The target is an acetyltransferase of the GNAT family from Eubacteriales. Its binding site spans a helix, several strands and the surrounding loops, and mixes aromatic side chains with acidic and basic ones.

Target sequence: MHGKEIIEKTLRIDSYDAIFEFDRLCFPTDYWNESDWKDLLKDDRATYYCLMDGSKIIGSIFTYNWAGSGKHNYLKIMNVAVHPDYRQTGLGHKLMDYAYKEYKESGLDKICAETRASNTAMQGLFEKCGYQINKIEEGYYTNPNEAGFKYVLEQSNF

Starting sequence of the 74-residue minibinder: DLKFFLYLAFRDNNFPDEALDALRRRKAERFGERFAREFDRARARGRAERQPRDQFLDLDELEDRIEYHLEKER

Computed backbone of the complex, before any changes:
Amino acid sequence: MHGKEIIEKTLRIDSYDAIFEFDRLCFPTDYWNESDWKDLLKDDRATYYCLMDGSKIIGSIFTYNWAGSGKHNYLKIMNVAVHPDYRQTGLGHKLMDYAYKEYKESGLDKICAETRASNTAMQGLFEKCGYQINKIEEGYYTNPNEAGFKYVLEQSNF
Amino acid sequence: DLKFFLYLAFRDNNFPDEALDALRRRKAERFGERFAREFDRARARGRAERQPRDQFLDLDELEDRIEYHLEKER
Repeated sequence: MHGKEIIEKTLRIDSYDAIFEFDRLCFPTDYWNESDWKDLLKDDRATYYCLMDGSKIIGSIFTYNWAGSGKHNYLKIMNVAVHPDYRQTGLGHKLMDYAYKEYKESGLDKICAETRASNTAMQGLFEKCGYQINKIEEGYYTNPNEAGFKYVLEQSNF
Repeated sequence: DLKFFLYLAFRDNNFPDEALDALRRRKAERFGERFAREFDRARARGRAERQPRDQFLDLDELEDRIEYHLEKER
């Protein structure tokens, strides 16, 4: 069953290495290290979905369930990555579909995501998936300093 | 766990000091000195190990996650 891994219960330590190496490959200046991934994925609110080609991760989406005391009741897309060699093959949208399915099954109010103003590819993916800009937050990102585009997908009704 | 979350939040996100001071004060008044010590320890460690990483939390999300964890532990 390719690319579907909700929570890695049976991951060997080398499997977190694979997640780390993929994160570093896709985000060479903005990745979490192996021990971070291990700790993040121990949280049962965190879900890591991946698409595989053999033993190689070729796409991933990381979601976090922000259900709380009623103030925050949303699924947050923390990270979306597609292997550079597999871009423009529809994998981004496929990964977003996993997050949408989790959202629909969870009963959460909305899905939230964010990206840099300069990341027009990710903005395009969100908008293609029906997300709308909720807020543009100036100075949200650093190195370089840049606005954050915050996107939301909400069910209007059921 | 809350300890790891706070550490990661302070390590990887850039929050104004004034906002963090106010947040600490509000939550310490509600949740006590044990939380205040954990907040301070995580803040100190996070700053010492700061990474040039893209923001993934805003202040409202940080506050709500703190409240959620602490209310569940009560």

All structures and binding outcomes here are computed predictions, and none has been measured experimentally.

The starting binder meets the target with three segments. In helix 1, F4 and L8 lie against target L40, while R11 pairs with target D36. The loop from R53 to D58 crosses the site, placing F56 against target W32 and M78. Helix 4 runs past target R45, W66, H72 and K76. Each mutant is built from and compared with the parent, meaning the best design so far.

## Mutant 1: F4N and Y68E

Once F4N and Y68E are introduced, the predicted interaction weakens sharply. In the parent, F4 of helix 1 rests on target D39 and L40, while Y68 of helix 4 touches target G68 and hydrogen-bonds to target R45. The mutant cannot be placed reliably on the target, so its contacts are unknown. Losing two aromatic rings may remove too much packing, but their shares cannot be separated.

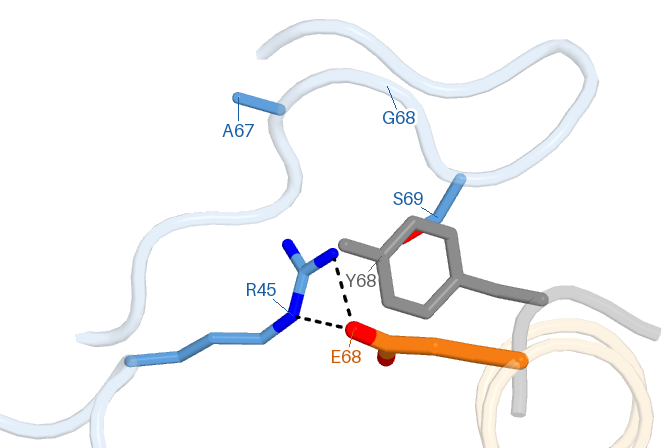
Y68E near target R45, A67, G68 and S69, with the old side chain gray, the new one orange and target residues blue. Each close-up shows one of several predicted models, with close polar atoms joined by dashes; the text goes by what most predictions agree on, which may be fewer bonds.

## Mutant 2: N14P and R65Y

Together, N14P and R65Y are predicted to tighten binding. Loop residue N14 only grazes target T142, and proline makes no lasting contact. In helix 4, R65 lies on target W66 but close to the positive target R45. Tyrosine keeps that packing, adds target Y64 and plausibly relieves repulsion, although the proline may also contribute. This mutant becomes the parent.

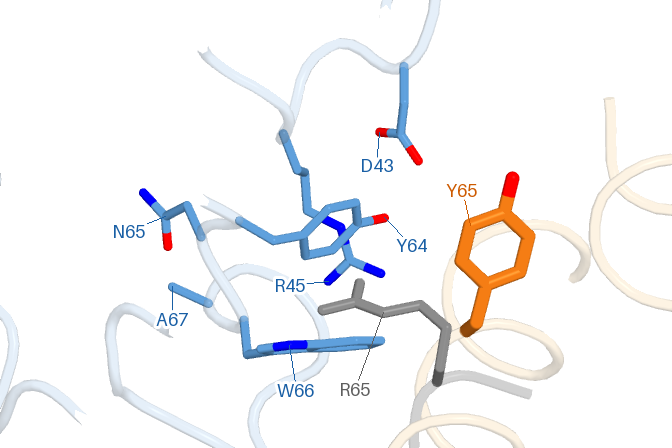
R65Y beside target R45, Y64 and W66.

## Mutant 3: K27Q

K27Q is a predicted improvement on the parent. Neither lysine nor glutamine at this helix 2 position touches the target consistently. Elsewhere, binder D64 and E67 gain packing against target K71, so the effect may be indirect, though the contacts do not show how. K27Q is carried forward.

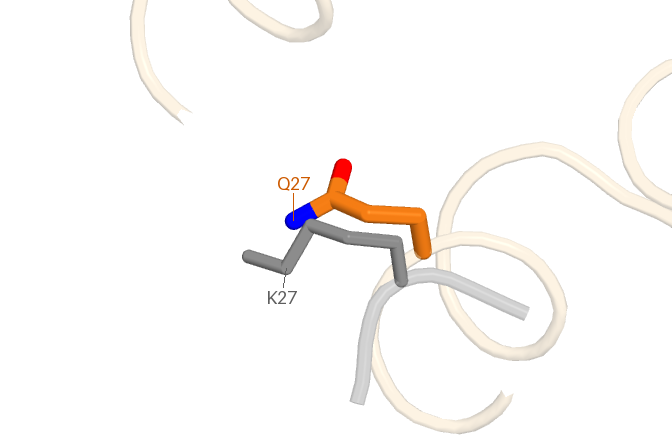
K27Q, with no target residue near enough to be drawn.

## Mutant 4: Y68D

With Y68D in place, the binder is expected to bind more loosely. The parent's tyrosine hydrogen-bonds to target D44 and lies across target D44, R45, G68 and S69. Aspartate offers only a salt bridge to target R45, and binder D64 loses its own bridge to that residue. One charge pair seems a poor substitute for the ring's broad contact.

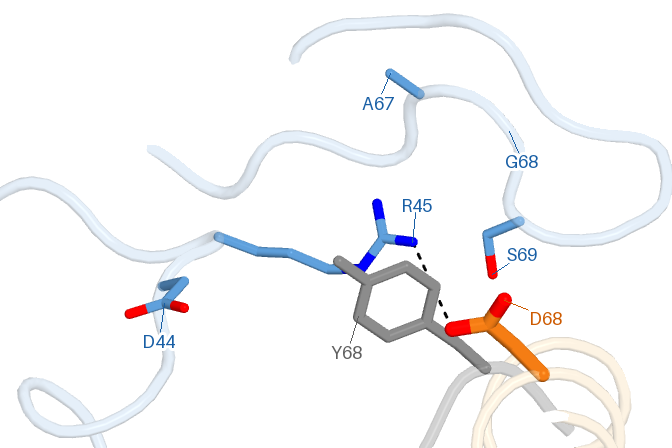
Y68D beside target D44, R45, G68 and S69.

## Mutant 5: Y65N

Once Y65N is introduced, the modelled interaction persists almost unaltered. Asparagine still meets target Y64 and W66, and it adds hydrogen bonds to target R45 and Y64. These may compensate for its smaller surface, suggesting that a ring is optional here. The parent keeps Y65.

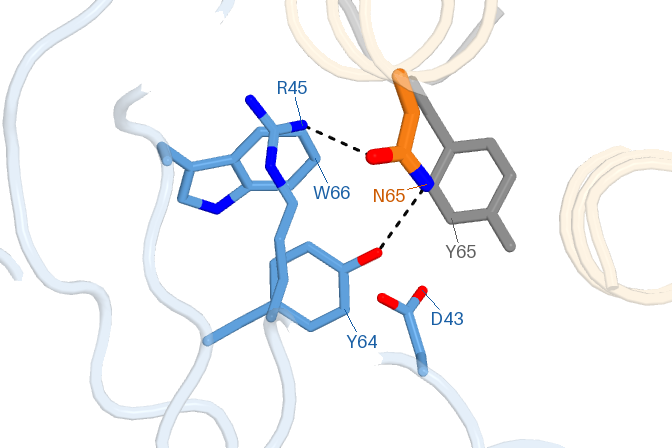
Y65N among target D43, R45, Y64 and W66.

## Mutant 6: L57I

L57I is predicted to leave binding about as tight as before. Both isomers rest against target W66 from the binder's loop, so the shift in branching seems tolerable. Neighbouring D58 loses its bonds to target Y140 and K150, while binder D1 and F4 gain contacts. L57 stays.

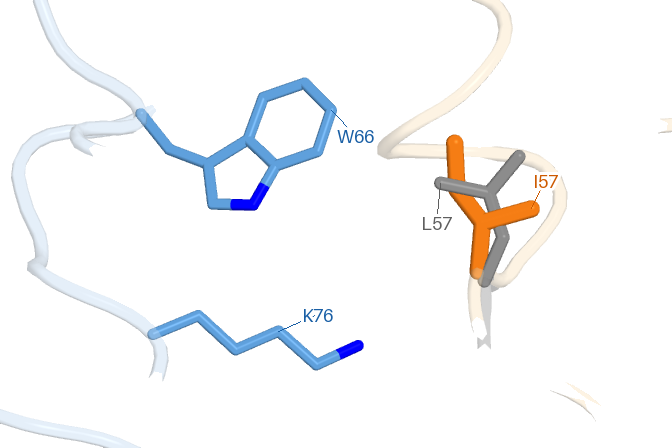
L57I next to target W66 and K76.

## Mutant 7: E29A

E29A brings essentially no predicted change from the parent. This helix 2 position has no stable contact with the target as either glutamate or alanine, and the interface is otherwise the same. The charge appears dispensable, but the replacement is not kept.

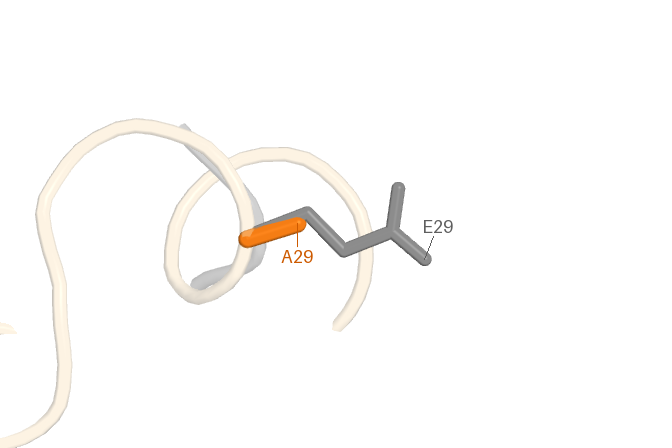
E29A, with no target residue within drawing range.

## Mutant 8: L8F and E63I

With L8F and E63I in place, the modelled binder binds far more loosely. In helix 1, L8 touches target L40, and phenylalanine extends that contact to target W32 and D36. In helix 4, E63 lies against target K71, a contact that isoleucine loses. The ring may crowd its surroundings, or the acid near the lysine may be missed. Either replacement could be responsible, and both are dropped.

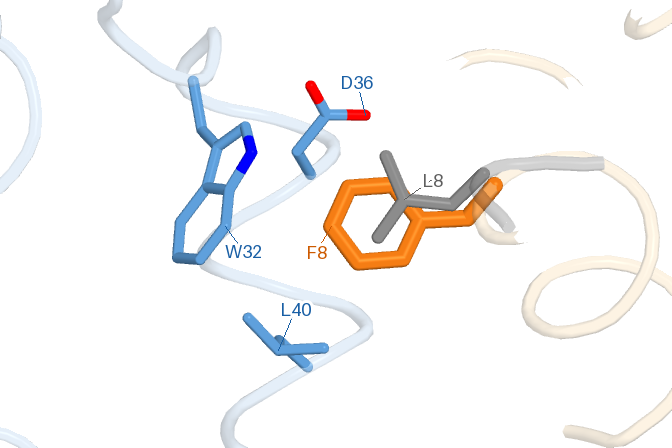
L8F against target W32, D36 and L40.

## Mutant 9: Y65M

Once Y65M is introduced, the computed interaction weakens greatly. Methionine touches target Y64 and W66 just as tyrosine does, so its direct contacts do not explain the loss. Tyrosine and asparagine fare alike here and both carry an uncharged group that readily forms hydrogen bonds, which hints that this position prefers some polarity.

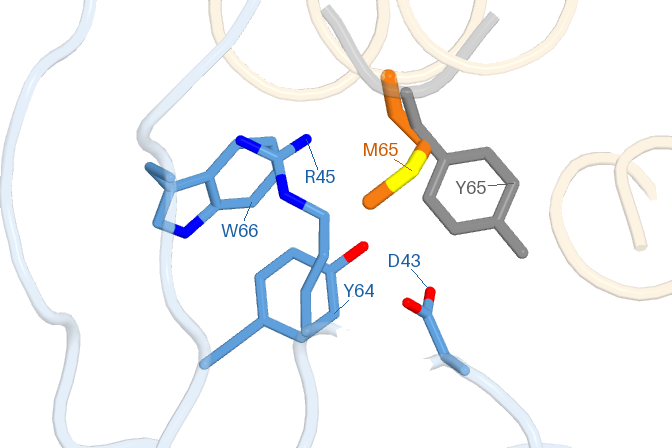
Y65M among target D43, R45, Y64 and W66.

## Mutant 10: D54F

D54F is expected to leave the binder holding the target about as tightly. Loop residue D54 forms a salt bridge with target R116 and a backbone hydrogen bond to target D30, but also sits near the latter's negative charge. Phenylalanine gives up these bonds and lies against target D30 and W32. New packing and reduced repulsion may balance the loss. D54 is retained.

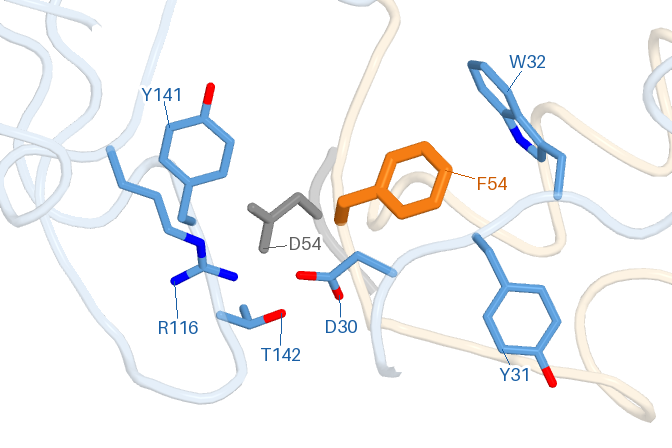
D54F near target D30, W32, R116 and Y141.

## Mutant 11: F56I

F56I is a predicted regression from the parent. Isoleucine preserves this loop position's packing against target W32 and M78 and its backbone hydrogen bond to target K76. Since the partners are the same, shape is a possible cause: a flat ring may fit against tryptophan and methionine better than a smaller, branched side chain.

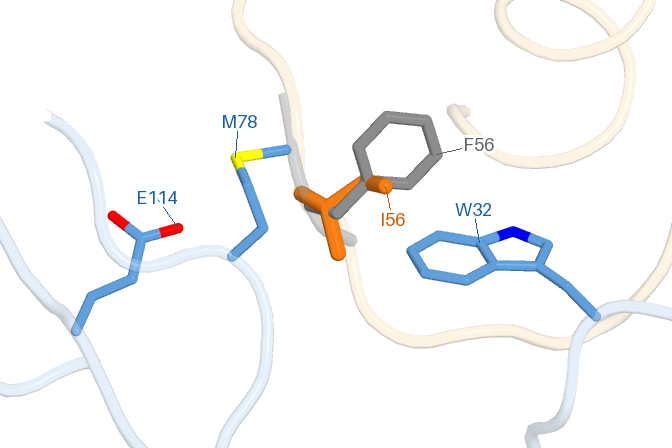
F56I beside target W32, M78 and E114.

## Mutant 12: R11K

With R11K in place, the binder is predicted to bind more loosely. Both side chains reach from helix 1 to form a salt bridge with target D36, so charge alone does not explain the difference. Arginine's guanidinium group can engage both oxygens of a carboxylate, and that geometry may matter here. R11 stays.

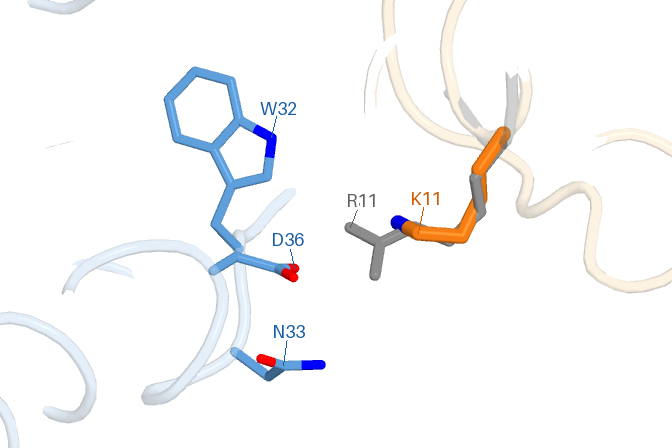
R11K near target W32, N33 and D36.

## Mutant 13: L20A and Q51R

Once L20A and Q51R are introduced, the predicted interaction stays much the same. Position 20 in helix 2 makes no persistent target contact before or after. In the loop, R51 gains a hydrogen bond to the backbone of target Y31, while binder R53 shifts its own from there to target D30. The bond seems merely to change hands, and neither replacement is kept.

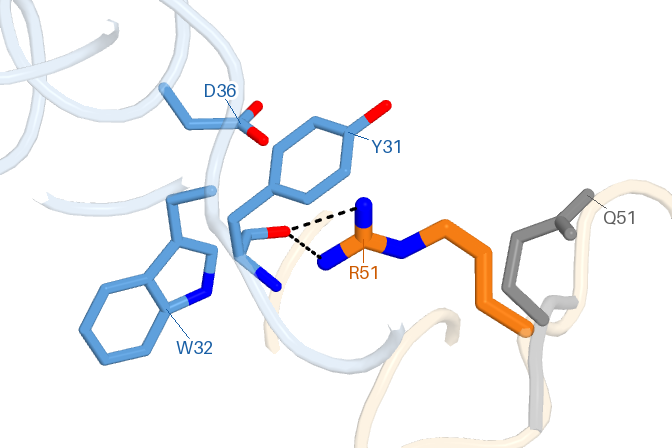
Q51R near target Y31, W32 and D36.

## Mutant 14: D58W

D58W leaves the computed binding about as tight as the parent's. The loop aspartate pairs with target K150 and hydrogen-bonds to target Y140, but lies near the acidic target E114. Tryptophan loses the salt bridge, rests on target Y74, K76 and C112, and hydrogen-bonds to target E114 and Y140. The exchange appears roughly even, and D58 remains.

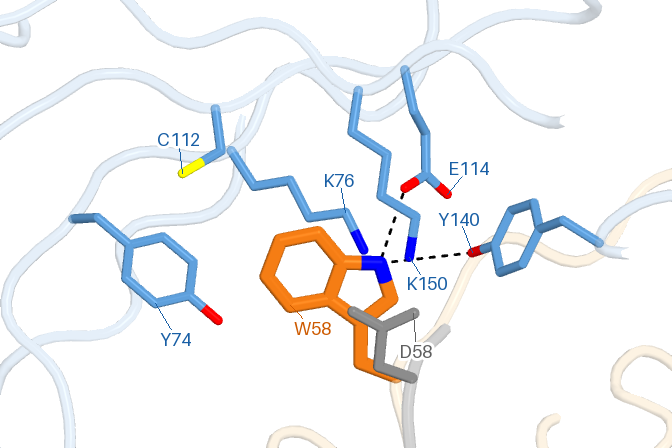
D58W among target Y74, K76, C112, E114, Y140 and K150.

## Mutant 15: Q55R

Q55R is a computed improvement on the parent. Glutamine at this loop position touches target Y140, whereas arginine reaches both Y140 and Y141. Its long chain and flat, positive tip suit aromatic rings, which may explain the gain. Binder D1 and F4 also pick up contacts with target D39 and S35, respectively. This mutant becomes the parent.

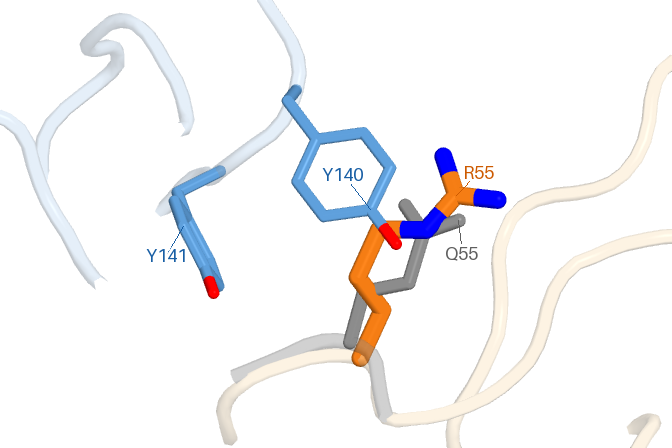
Q55R against target Y140 and Y141.

## Mutant 16: F4S

With F4S in place, the binder is expected to bind much as before. Phenylalanine covers target S35, D36 and D39, while serine touches only the last. The ring apparently contributes little, which hints that Y68E was the costlier replacement in mutant 1, although both the parent and the new residue differ here. F4 is retained.

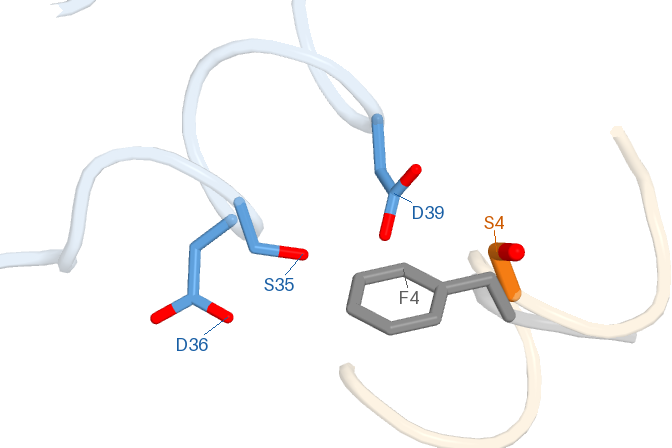
F4S beside target S35, D36 and D39.

## Mutant 17: R53A

Once R53A is introduced, the modelled interaction is essentially unchanged. Alanine keeps this loop position against target D30 but loses the hydrogen bond to the backbone of target Y31. That bond seems to add little. The parent keeps R53.

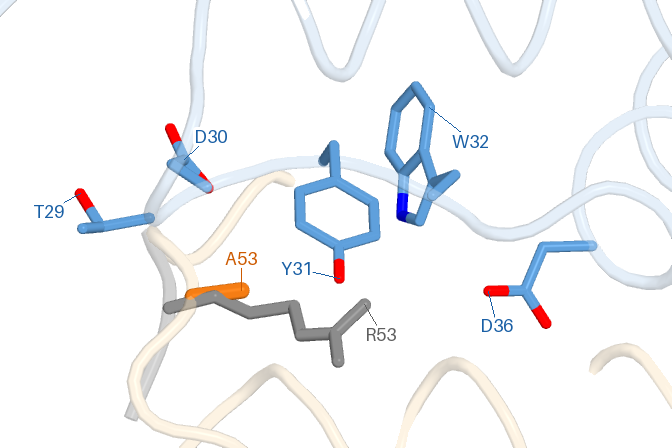
R53A near target D30, Y31 and W32.

## Mutant 18: D54R and R55G

D54R and R55G together are predicted to loosen binding. Position 54 trades its salt bridge with target R116 for one with target D23, while glycine at 55 only brushes target E114, Y140 and Y141. Lost packing on the tyrosines and a more flexible loop are plausible causes, but neither replacement is tested alone. Both are dropped.

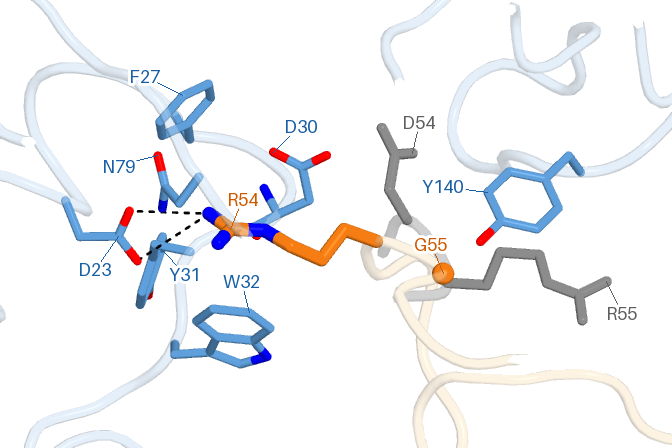
D54R and R55G near target D23, D30, W32 and Y140.

## Mutant 19: D54H and D64Y

The pair D54H and D64Y is a predicted step back from the parent. Histidine lies against target D30 and W32, as the tolerated phenylalanine did. In helix 4, tyrosine still touches target W66 and H72, but loses the aspartate's salt bridge to target R45 and its hydrogen bonds to target S69 and H72. This points toward D64Y without isolating it, and the parent stands.

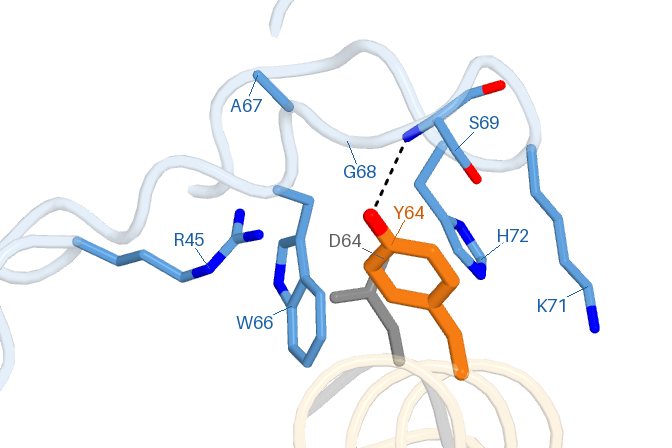
D64Y among target R45, W66, S69, K71 and H72.

## The resulting design

The best design is mutant 15, which carries N14P, K27Q, Q55R and R65Y. It is predicted to bind far better than the starting binder, and its interface is modelled with confidence.

Final sequence: DLKFFLYLAFRDNPFPDEALDALRRRQAERFGERFAREFDRARARGRAERQPRDRFLDLDELEDYIEYHLEKER

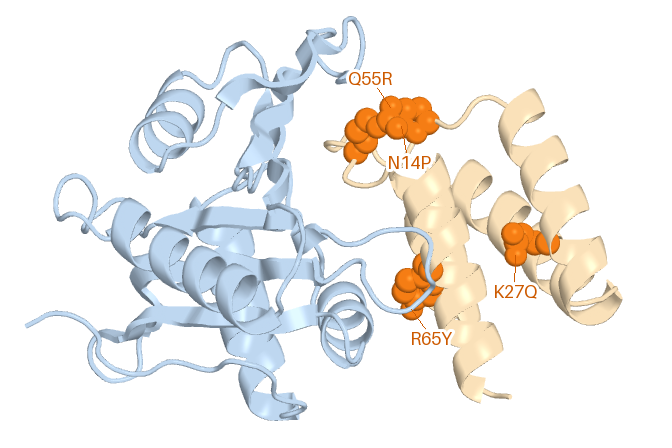
The whole final complex, with the target pale blue, the binder pale orange and the side chains that differ from the start shown as orange spheres.

## What the target wants from a binder

In the binder's loop, the predictions favor an aromatic ring at 56 against target W32 and M78, and arginine at 55 across target Y140 and Y141. In helix 1, they favor arginine at 11 opposite target D36. In helix 4, they favor tyrosine at 68 over target D44 and R45, and an uncharged polar residue at 65, either tyrosine or asparagine, beside target W66. Glutamine is preferred to lysine at 27, away from the interface. Keeping binder L8, E63 and D64 also looks prudent, although that evidence, like the case for P14, comes only from paired replacements.

Binder positions 4, 29, 53, 54, 57 and 58 each accept the single replacement tried, and 20 and 51 accept a paired one. The predictions argue against an acid at 68, methionine at 65, isoleucine at 56 and lysine at 11. The last three keep their target partners and still fare worse, so the particular side chain appears to matter even where the contacts look the same.